The target is a bacterial protein containing a Knr4/Smi1-like domain.

Target sequence: MLDKKFTEYLEEELGRILPDEKKKYEVMFKSLGFGDINQDFVEFWTNYSDEIYGKEGYLVDLSMDLEDFQSSQTQNLREWENLPVNYISFLHNELDDYLFYDKNTDEVYFVEAPNIKNFINKKQFDKKWGNFISFIKYFLDYNE

Starting design, a 64-residue minibinder: MSEREREEALSEAKAELKAFLAELRERYLALGGPRASAETRAALRAIARERREKYFEERKRIKQ

Co-folded model of the target and the binder:
Amino acid sequence: MLDKKFTEYLEEELGRILPDEKKKYEVMFKSLGFGDINQDFVEFWTNYSDEIYGKEGYLVDLSMDLEDFQSSQTQNLREWENLPVNYISFLHNELDDYLFYDKNTDEVYFVEAPNIKNFINKKQFDKKWGNFISFIKYFLDYNE
Amino acid sequence: MSEREREEALSEAKAELKAFLAELRERYLALGGPRASAETRAALRAIARERREKYFEERKRIKQ
């Protein structure tokens, strides 16, 4: 669960998903197998949207991207790069680098574009965050 | 500053960032995109990061 001080910051900085769409996306995440370990990730992506810029780039509108999963960025990487099914890709293709969220651990990985094969085959990465909250606070430059 | 002036300043700052990053992506693709040298990609990444950091600093100043 996102803490109150951080959610107040998010309310000022990001676009808010409307209540009807929020309900739709909550059902979607549940149907995609997101569970209790993913609570913070799901809370973020069901409440916030619009052009999310941060230190590593620009995030896709993930809820909208996953809504038609077969056309999603994640499904494309599963198909073309053999990305394991526990990962969700959510960095916009600004410089074609990757952010991967691990559904099983709540961890986040940053991987530069040419290293995608090494990530998949050897789990080599350029940056890692132990949970989504740590990542998103870093990404948005949130310190206080 | 009025709330309307603040909202306009924030919108303009975001629009300037978007235009910059769009131009940077065009340059990135022209230099080979993901196939460009590691040095070239690192330089473009640094430019993008610096510009995004400037944007965050500007947001803080406007919201004060």
């Amino acid at each position: 669960m996102l803490d109150k001080k951080f959610t107040e910051y998010l309310e000022e900085e990001l676009g808010r998903i409307l209540p009807d769409e929020k309900k739709k996306y909550e059902v979607m995440f549940k149907s995609l197998g997101f569970g209790d370990i993913n609570q913070d990730f799901v809370e973020f992506w069901t409440n916030y949207s619009d052009e999310i810029y941060g230190k590593e780039g620009y995030l896709v509108d993930l809820s909208m991207d996953l809504e038609d999963f077969q056309s999603s960025q994640t499904q494309n990487l599963r198909e073309w790069e053999n990305l394991p099914v526990n990962y969700i890709s959510f960095l916009h293709n600004e410089l074609d680098d990757y952010l991967f969220y691990d559904k099983n651990t709540d961890e986040v990985y940053f991987v530069e574009a040419p290293n995608i094969k090494n990530f998949i085959n050897k789990k080599q990465f350029d940056k890692k965050w132990g949970n989504f909250i740590s990542f998103i606070k870093y990404f948005l430059d949130y310190n206080e | 500053m009025s709330e309307r002036e603040r909202e306009e300043a924030l919108s303009e700052a975001k629009a300037e960032l978007k235009a910059f990053l769009a131009e940077l992506r065009e340059r990135y693709l022209a230099l080979g995109g993901p196939r460009a040298s590691a040095e070239t990609r690192a330089a473009l990444r640094a430019i993008a990061r610096e510009r995004r950091e400037k944007y965050f600093e500007e947001r803080k100043r406007i919201k004060q």

The site on the target is acidic and consists mostly of loops, including Glu51 to Gly57 and Asn93 to Asp97, with further contacts around Glu13, Pro114 and Leu140. The binder meets it with two helices joined by a loop. All structures and binding effects here are computed rather than measured, and may be mistaken.

Each trial edits the current lead, the best binder so far, beginning with the starting design.

## Trial 1: Position 34

Q: Pro34, in the binder's loop, grazes target Asp96. What does changing proline 34 to alanine do?

A: Predicted affinity holds steady, and the edit is not kept. Alanine makes similarly faint contact, suggesting that the proline ring is dispensable.

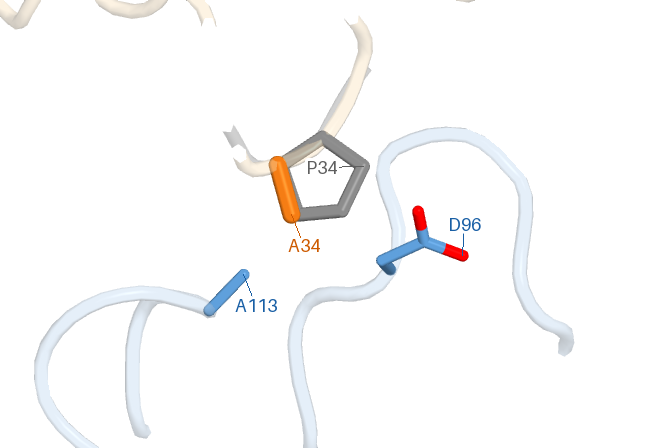
Proline 34 (gray) to alanine (orange), with target Asp96 and Ala113 in blue. Here and below, any dashes link polar atoms that lie close in one sampled model; the text goes by what most predictions agree on, which may be fewer bonds.

## Trial 2: Positions 34 and 52

Q: Binder Arg52, on helix 2, hydrogen-bonds to the backbone of target Gly54 and Lys55, lies against Lys55 and Gly57, and forms a salt bridge with Glu94. What if arginine 52 to lysine accompanies proline 34 to asparagine, beside target Asp96?

A: The pair is expected to hurt and is dropped. Lys52 retains only the Gly57 and Glu94 contacts, while Asn34 brushes target Asp96 and Ala113. Lysine's smaller footprint may be responsible, but neither edit is tested alone.

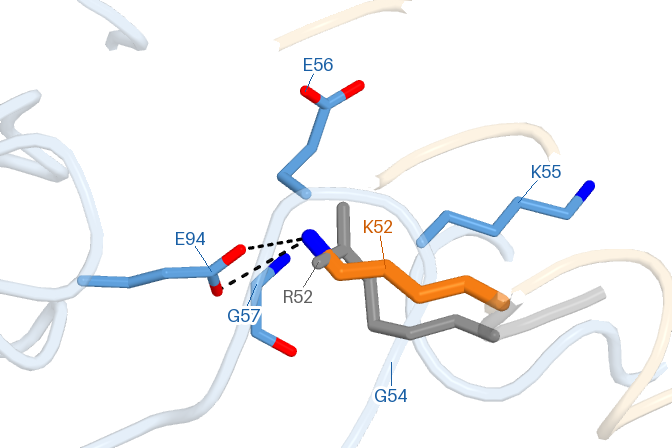
Arginine 52 to lysine, beside target Gly54 to Gly57 and Glu94.

## Trial 3: Position 56

Q: Phe56, on binder helix 2, rests against target Gly54 and Leu140. How does phenylalanine 56 to tyrosine fare?

A: Predicted affinity falls, so phenylalanine stays. Tyrosine only skims Leu140, and binder Lys18 and Arg25 lose packing too. The added hydroxyl probably keeps the ring from seating.

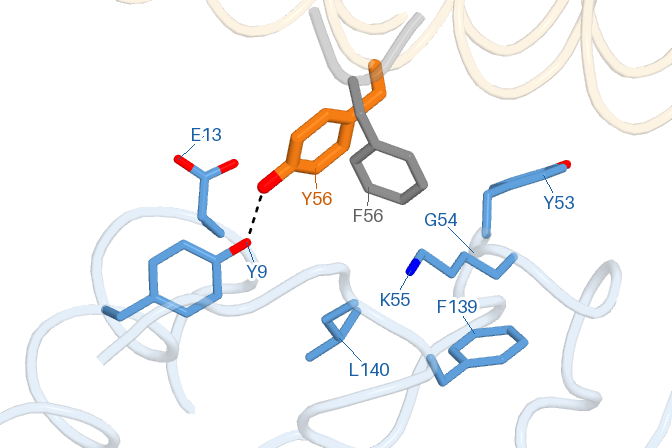
Phenylalanine 56 to tyrosine, near target Tyr53, Gly54 and Leu140.

## Trial 4: Position 14

Q: Lys14, on binder helix 1, hydrogen-bonds to target Glu51's backbone and leans on Tyr53. What follows from lysine 14 to tyrosine?

A: The edit is expected to hurt and is discarded. Tyrosine keeps both contacts and adds a hydrogen bond to Glu51, so the contacts do not explain this. Losing positive charge near an acidic surface might.

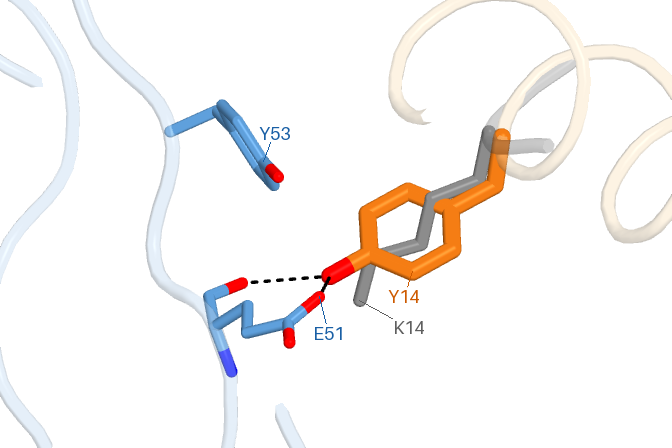
Lysine 14 to tyrosine, with target Glu51 and Tyr53.

## Trial 5: Position 28

Q: Tyr28, on binder helix 1, covers target Leu95 and Asp96, hydrogen-bonding to Asp96 and the Leu95 backbone. What about tyrosine 28 to phenylalanine?

A: Predicted affinity falls, and tyrosine remains. The ring still packs, and binder Pro34 settles against Asp96, but both hydrogen bonds vanish. The hydroxyl appears to anchor this polar loop.

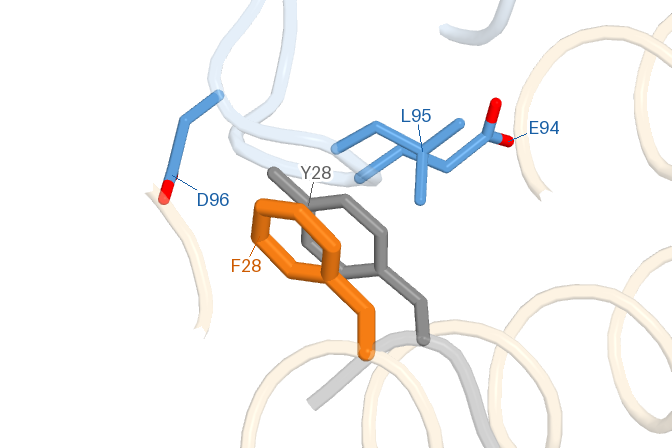
Tyrosine 28 to phenylalanine, against target Glu94, Leu95 and Asp96.

## Trial 6: Positions 45 and 52

Q: On binder helix 2, Arg45 lies against target Leu95 and Glu112 and forms salt bridges with Asp97 and Glu112, while Arg52 links the target's Gly54 loop and Glu94. What comes of arginine 45 to histidine with arginine 52 to tyrosine?

A: Little change in affinity is predicted, and neither is kept. His45 preserves the packing and hydrogen-bonds to Asp97; Tyr52 covers target Gly54 and Gly57 and hydrogen-bonds to Glu94. Binder Leu44 reaches Leu95, while binder Arg25 leaves target Asn93. The new contacts may offset the lost salt bridges.

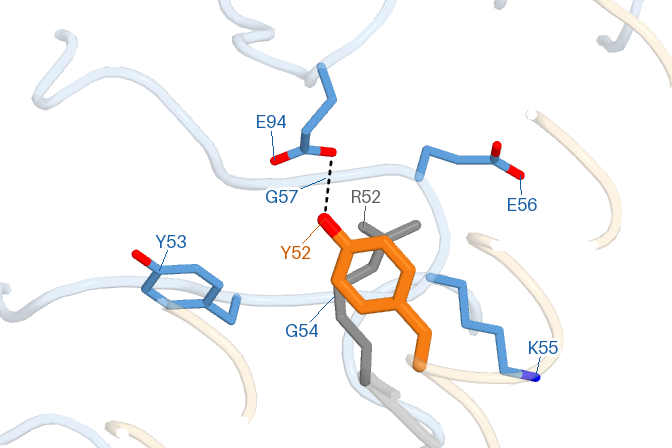
Arginine 52 to tyrosine, beside target Gly54, Gly57 and Glu94.

## Trial 7: Position 63

Q: Lys63, near the binder's end, forms salt bridges with target Glu12 and Glu13. Does lysine 63 to histidine matter?

A: Predicted affinity stays about level, and the current lead stands. Histidine hydrogen-bonds to Glu13, and binder Lys18 loses its packing against target Glu51. These terminal salt bridges seem replaceable.

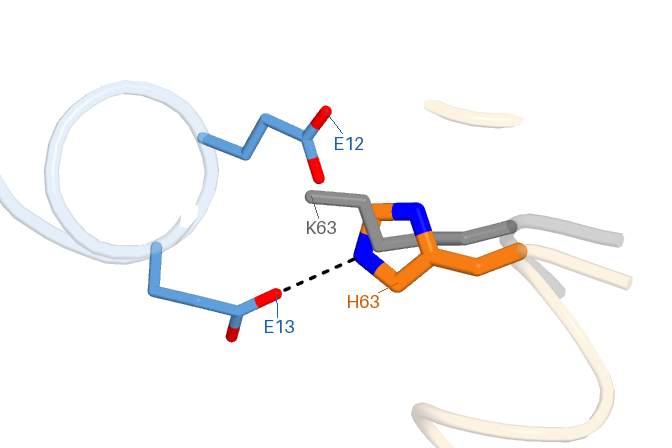
Lysine 63 to histidine, with target Glu12 and Glu13.

## Trial 8: Position 23

Q: Glu23, on binder helix 1, has no lasting contact with the target. What does glutamate 23 to glycine do?

A: It is expected to help and enters the current lead. Glycine makes no steady contact either, so the interface offers no direct explanation. Removing a negative charge may ease repulsion from the acidic target.

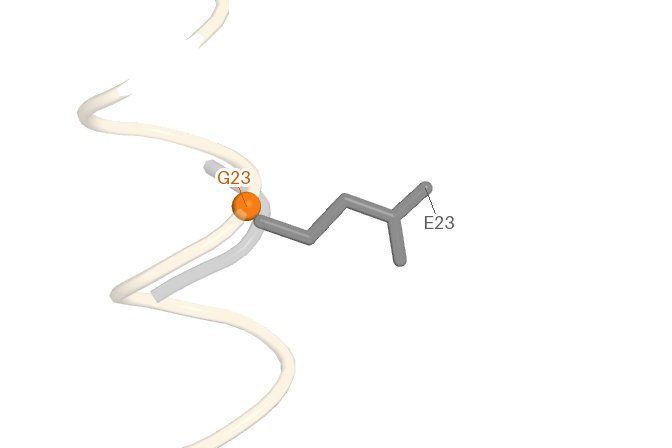
Glutamate 23 to glycine, with no target residue near enough to show.

## Trial 9: Position 55

Q: Tyr55, on binder helix 2, also lacks a steady partner. How does tyrosine 55 to tryptophan turn out?

A: Predicted affinity rises, and the edit is carried forward. Trp55 packs against target Tyr53, probably because its larger ring spans a gap that tyrosine cannot.

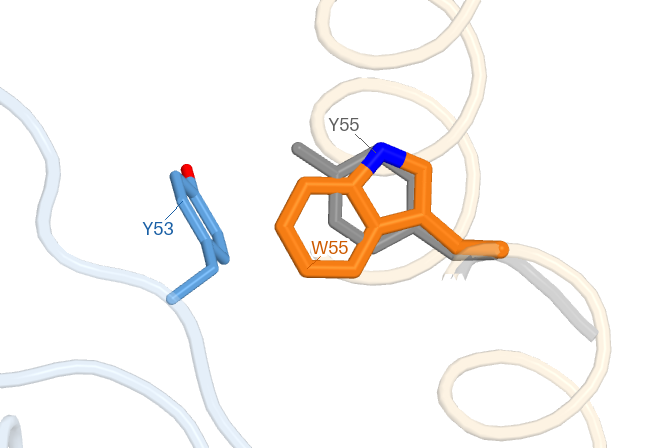
Tyrosine 55 to tryptophan, next to target Tyr53.

## Trial 10: Position 17

Q: Leu17, on binder helix 1, sits against target Tyr53. What happens with leucine 17 to serine?

A: The edit is expected to be neutral and is left out. Serine hydrogen-bonds to Tyr53, perhaps compensating for the lost packing. Binder Lys14 and Lys18 lose contacts with target Glu51, while binder Arg49 and Arg52 gain them with target Glu56.

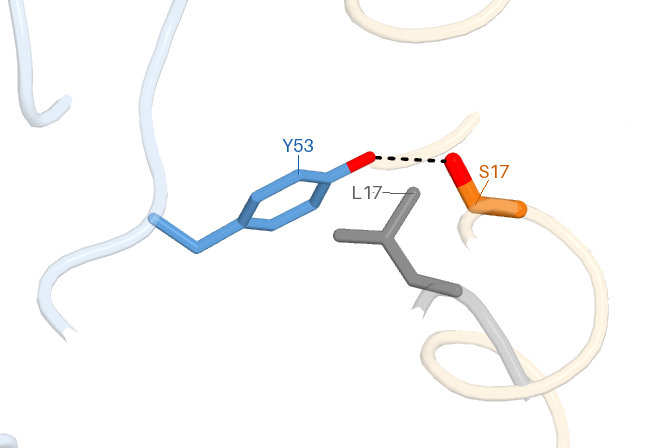
Leucine 17 to serine, beside target Tyr53.

## Trial 11: Position 59

Q: Arg59, on binder helix 2, forms a salt bridge with target Glu13. What is the effect of arginine 59 to tyrosine?

A: Predicted affinity falls sharply, so arginine stays. Tyrosine touches Glu13 and hydrogen-bonds to it, but a neutral side chain apparently cannot replace the charge pairing here.

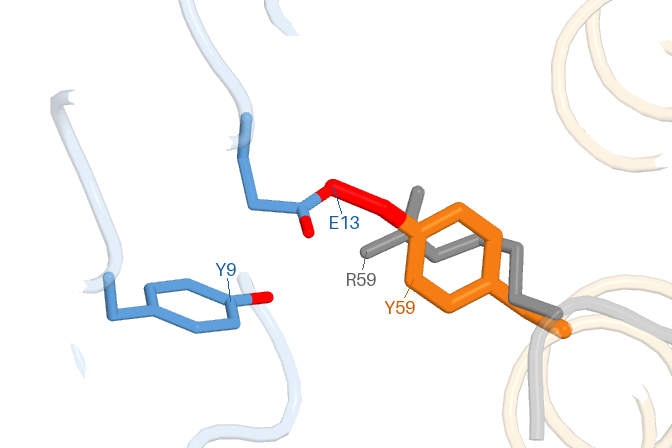
Arginine 59 to tyrosine, with target Tyr9 and Glu13.

## Trial 12: Positions 34 and 53

Q: Binder Pro34 grazes target Asp96, while binder Glu53, on helix 2, has no steady contact. What about proline 34 to valine with glutamate 53 to aspartate?

A: Together they are expected to help, and both join the current lead. Val34 packs against Asp96, Asp53 remains unengaged, and binder Arg49 comes near the like-charged target Lys127. Valine's fuller contact is a plausible cause, though the two edits cannot be separated.

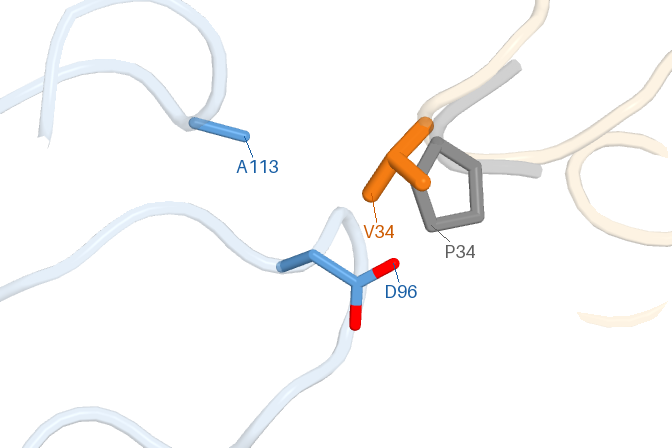
Proline 34 to valine, near target Asp96 and Ala113.

## Trial 13: Position 56

Q: Binder Phe56 now nestles among target Gly54, Lys55, Leu140 and Asp141. What does phenylalanine 56 to alanine do?

A: It is expected to hurt greatly and is rejected. Alanine holds none of these contacts, and new target-backbone hydrogen bonds from binder Arg59 and Lys63 do not compensate. Taken with the tyrosine result, this suggests a spot suited to a large, nonpolar ring.

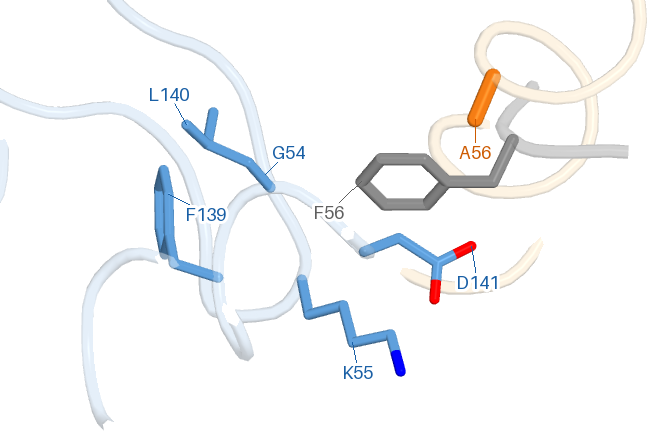
Phenylalanine 56 to alanine, among target Gly54, Lys55, Leu140 and Asp141.

## Trial 14: Position 18

Q: Lys18, on binder helix 1, lies against target Glu51 and Tyr53 and forms a salt bridge with Glu51. How does lysine 18 to arginine compare?

A: Predicted affinity hardly moves, and lysine is retained. Arginine keeps the salt bridge without the packing, so charge may be what counts.

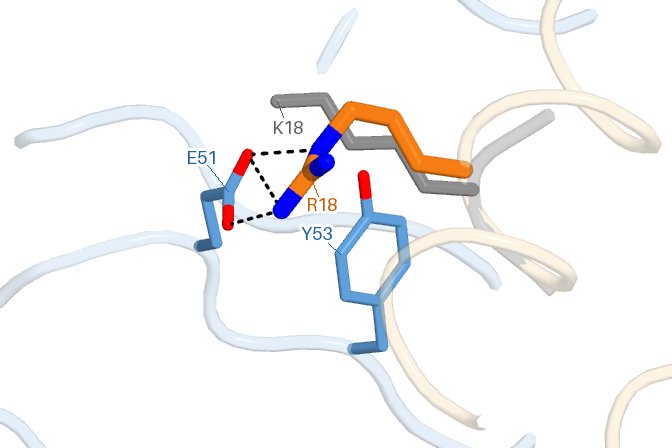
Lysine 18 to arginine, with target Glu51 and Tyr53.

## Trial 15: Position 52

Q: Binder Arg52 runs along target Gly54 to Gly57 and pairs with Glu94. What follows from arginine 52 to proline?

A: Predicted affinity falls steeply, and the edit is dropped. The variant cannot be placed reliably on the target, so its contacts are unknown. Proline probably disrupts helix 2 as well as removing arginine's interactions.

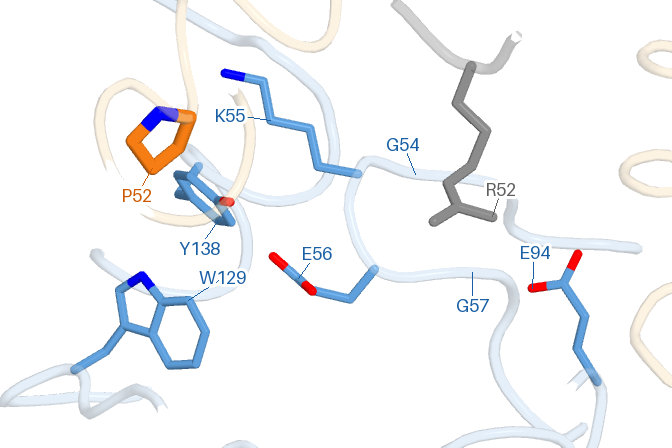
Arginine 52 to proline, overlaid on the current lead's pose, near target Gly54 to Gly57 and Glu94.

## Trial 16: Position 25

Q: Arg25, on binder helix 1, lies along target Asn93 and Glu94, hydrogen-bonds to their backbone and forms a salt bridge with Asp96. What about arginine 25 to leucine?

A: The edit is expected to hurt, so arginine remains. Leucine makes no lasting contact, and is likely too short and nonpolar for this acidic loop.

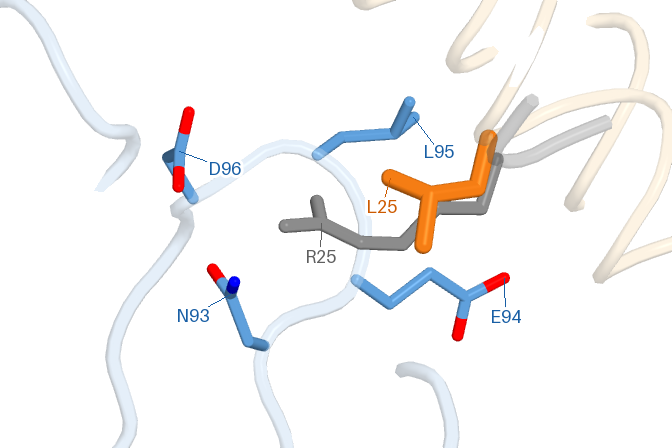
Arginine 25 to leucine, facing target Asn93 to Asp96.

## Trial 17: Position 43

Q: Ala43, on binder helix 2, has no steady target partner. Does alanine 43 to glutamate make a difference?

A: Predicted affinity is essentially unchanged, and the current lead stands. Glutamate finds no partner either, suggesting that negative charge is tolerated at this spot.

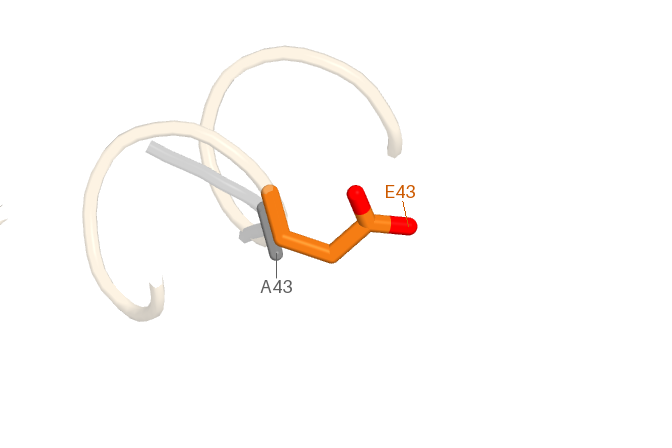
Alanine 43 to glutamate, with no target residue close enough to draw.

## Trial 18: Position 24

Q: Leu24, on binder helix 1, makes no consistent contact. How does leucine 24 to valine fare?

A: Predicted affinity rises, and the edit is kept. Val24 packs against target Glu94, and binder Val34 reaches target Pro114, while binder Lys18, Leu21 and Arg25 give up some contact. The smaller side chain may let the binder settle differently.

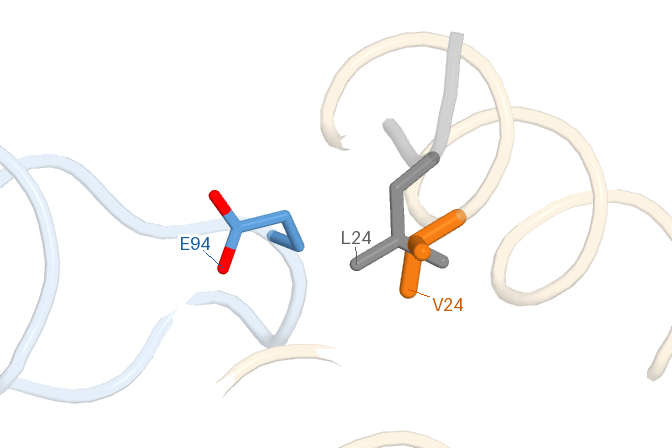
Leucine 24 to valine, beside target Glu94.

## The resulting design

The best design overall carries glutamate 23 to glycine, leucine 24 to valine, proline 34 to valine, glutamate 53 to aspartate and tyrosine 55 to tryptophan. Its predicted affinity is far above the starting design's, and its interface is modelled with confidence.

Final sequence: MSEREREEALSEAKAELKAFLAGVRERYLALGGVRASAETRAALRAIARERRDKWFEERKRIKQ

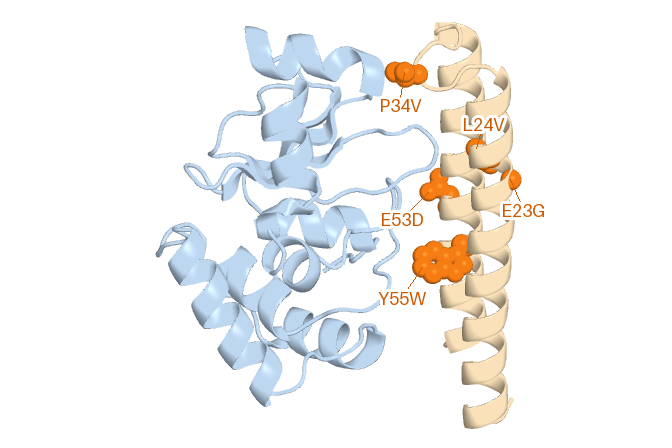
The final complex, with the target pale blue, the binder pale orange and the changed side chains as orange spheres.

## What this target wants

The predictions favor a binder that meets the acidic surface with well-placed positive charges: Arg59 for target Glu13, Arg25 for the target's Asn93 to Asp96 stretch, and Lys14 plus lysine or arginine at 18 for target Glu51. Binder Arg45 and Arg52 also suit the site, although histidine and tyrosine together can stand in for them.

Aromatic fit matters too. The favored binder residues are Phe56 between target Gly54 and Leu140, Trp55 against target Tyr53, and Tyr28 with its hydroxyl bonded to target Leu95 and Asp96. The predictions also prefer the smaller Gly23 and Val24 in the binder, and Val34 in combination with Asp53. Binder positions 17, 43 and 63 tolerate the replacements tried.

They argue against proline at binder position 52, shrinking Phe56 or adding a hydroxyl to it, removing the Tyr28 hydroxyl, and giving up the positive side chains at 14, 25 and especially 59.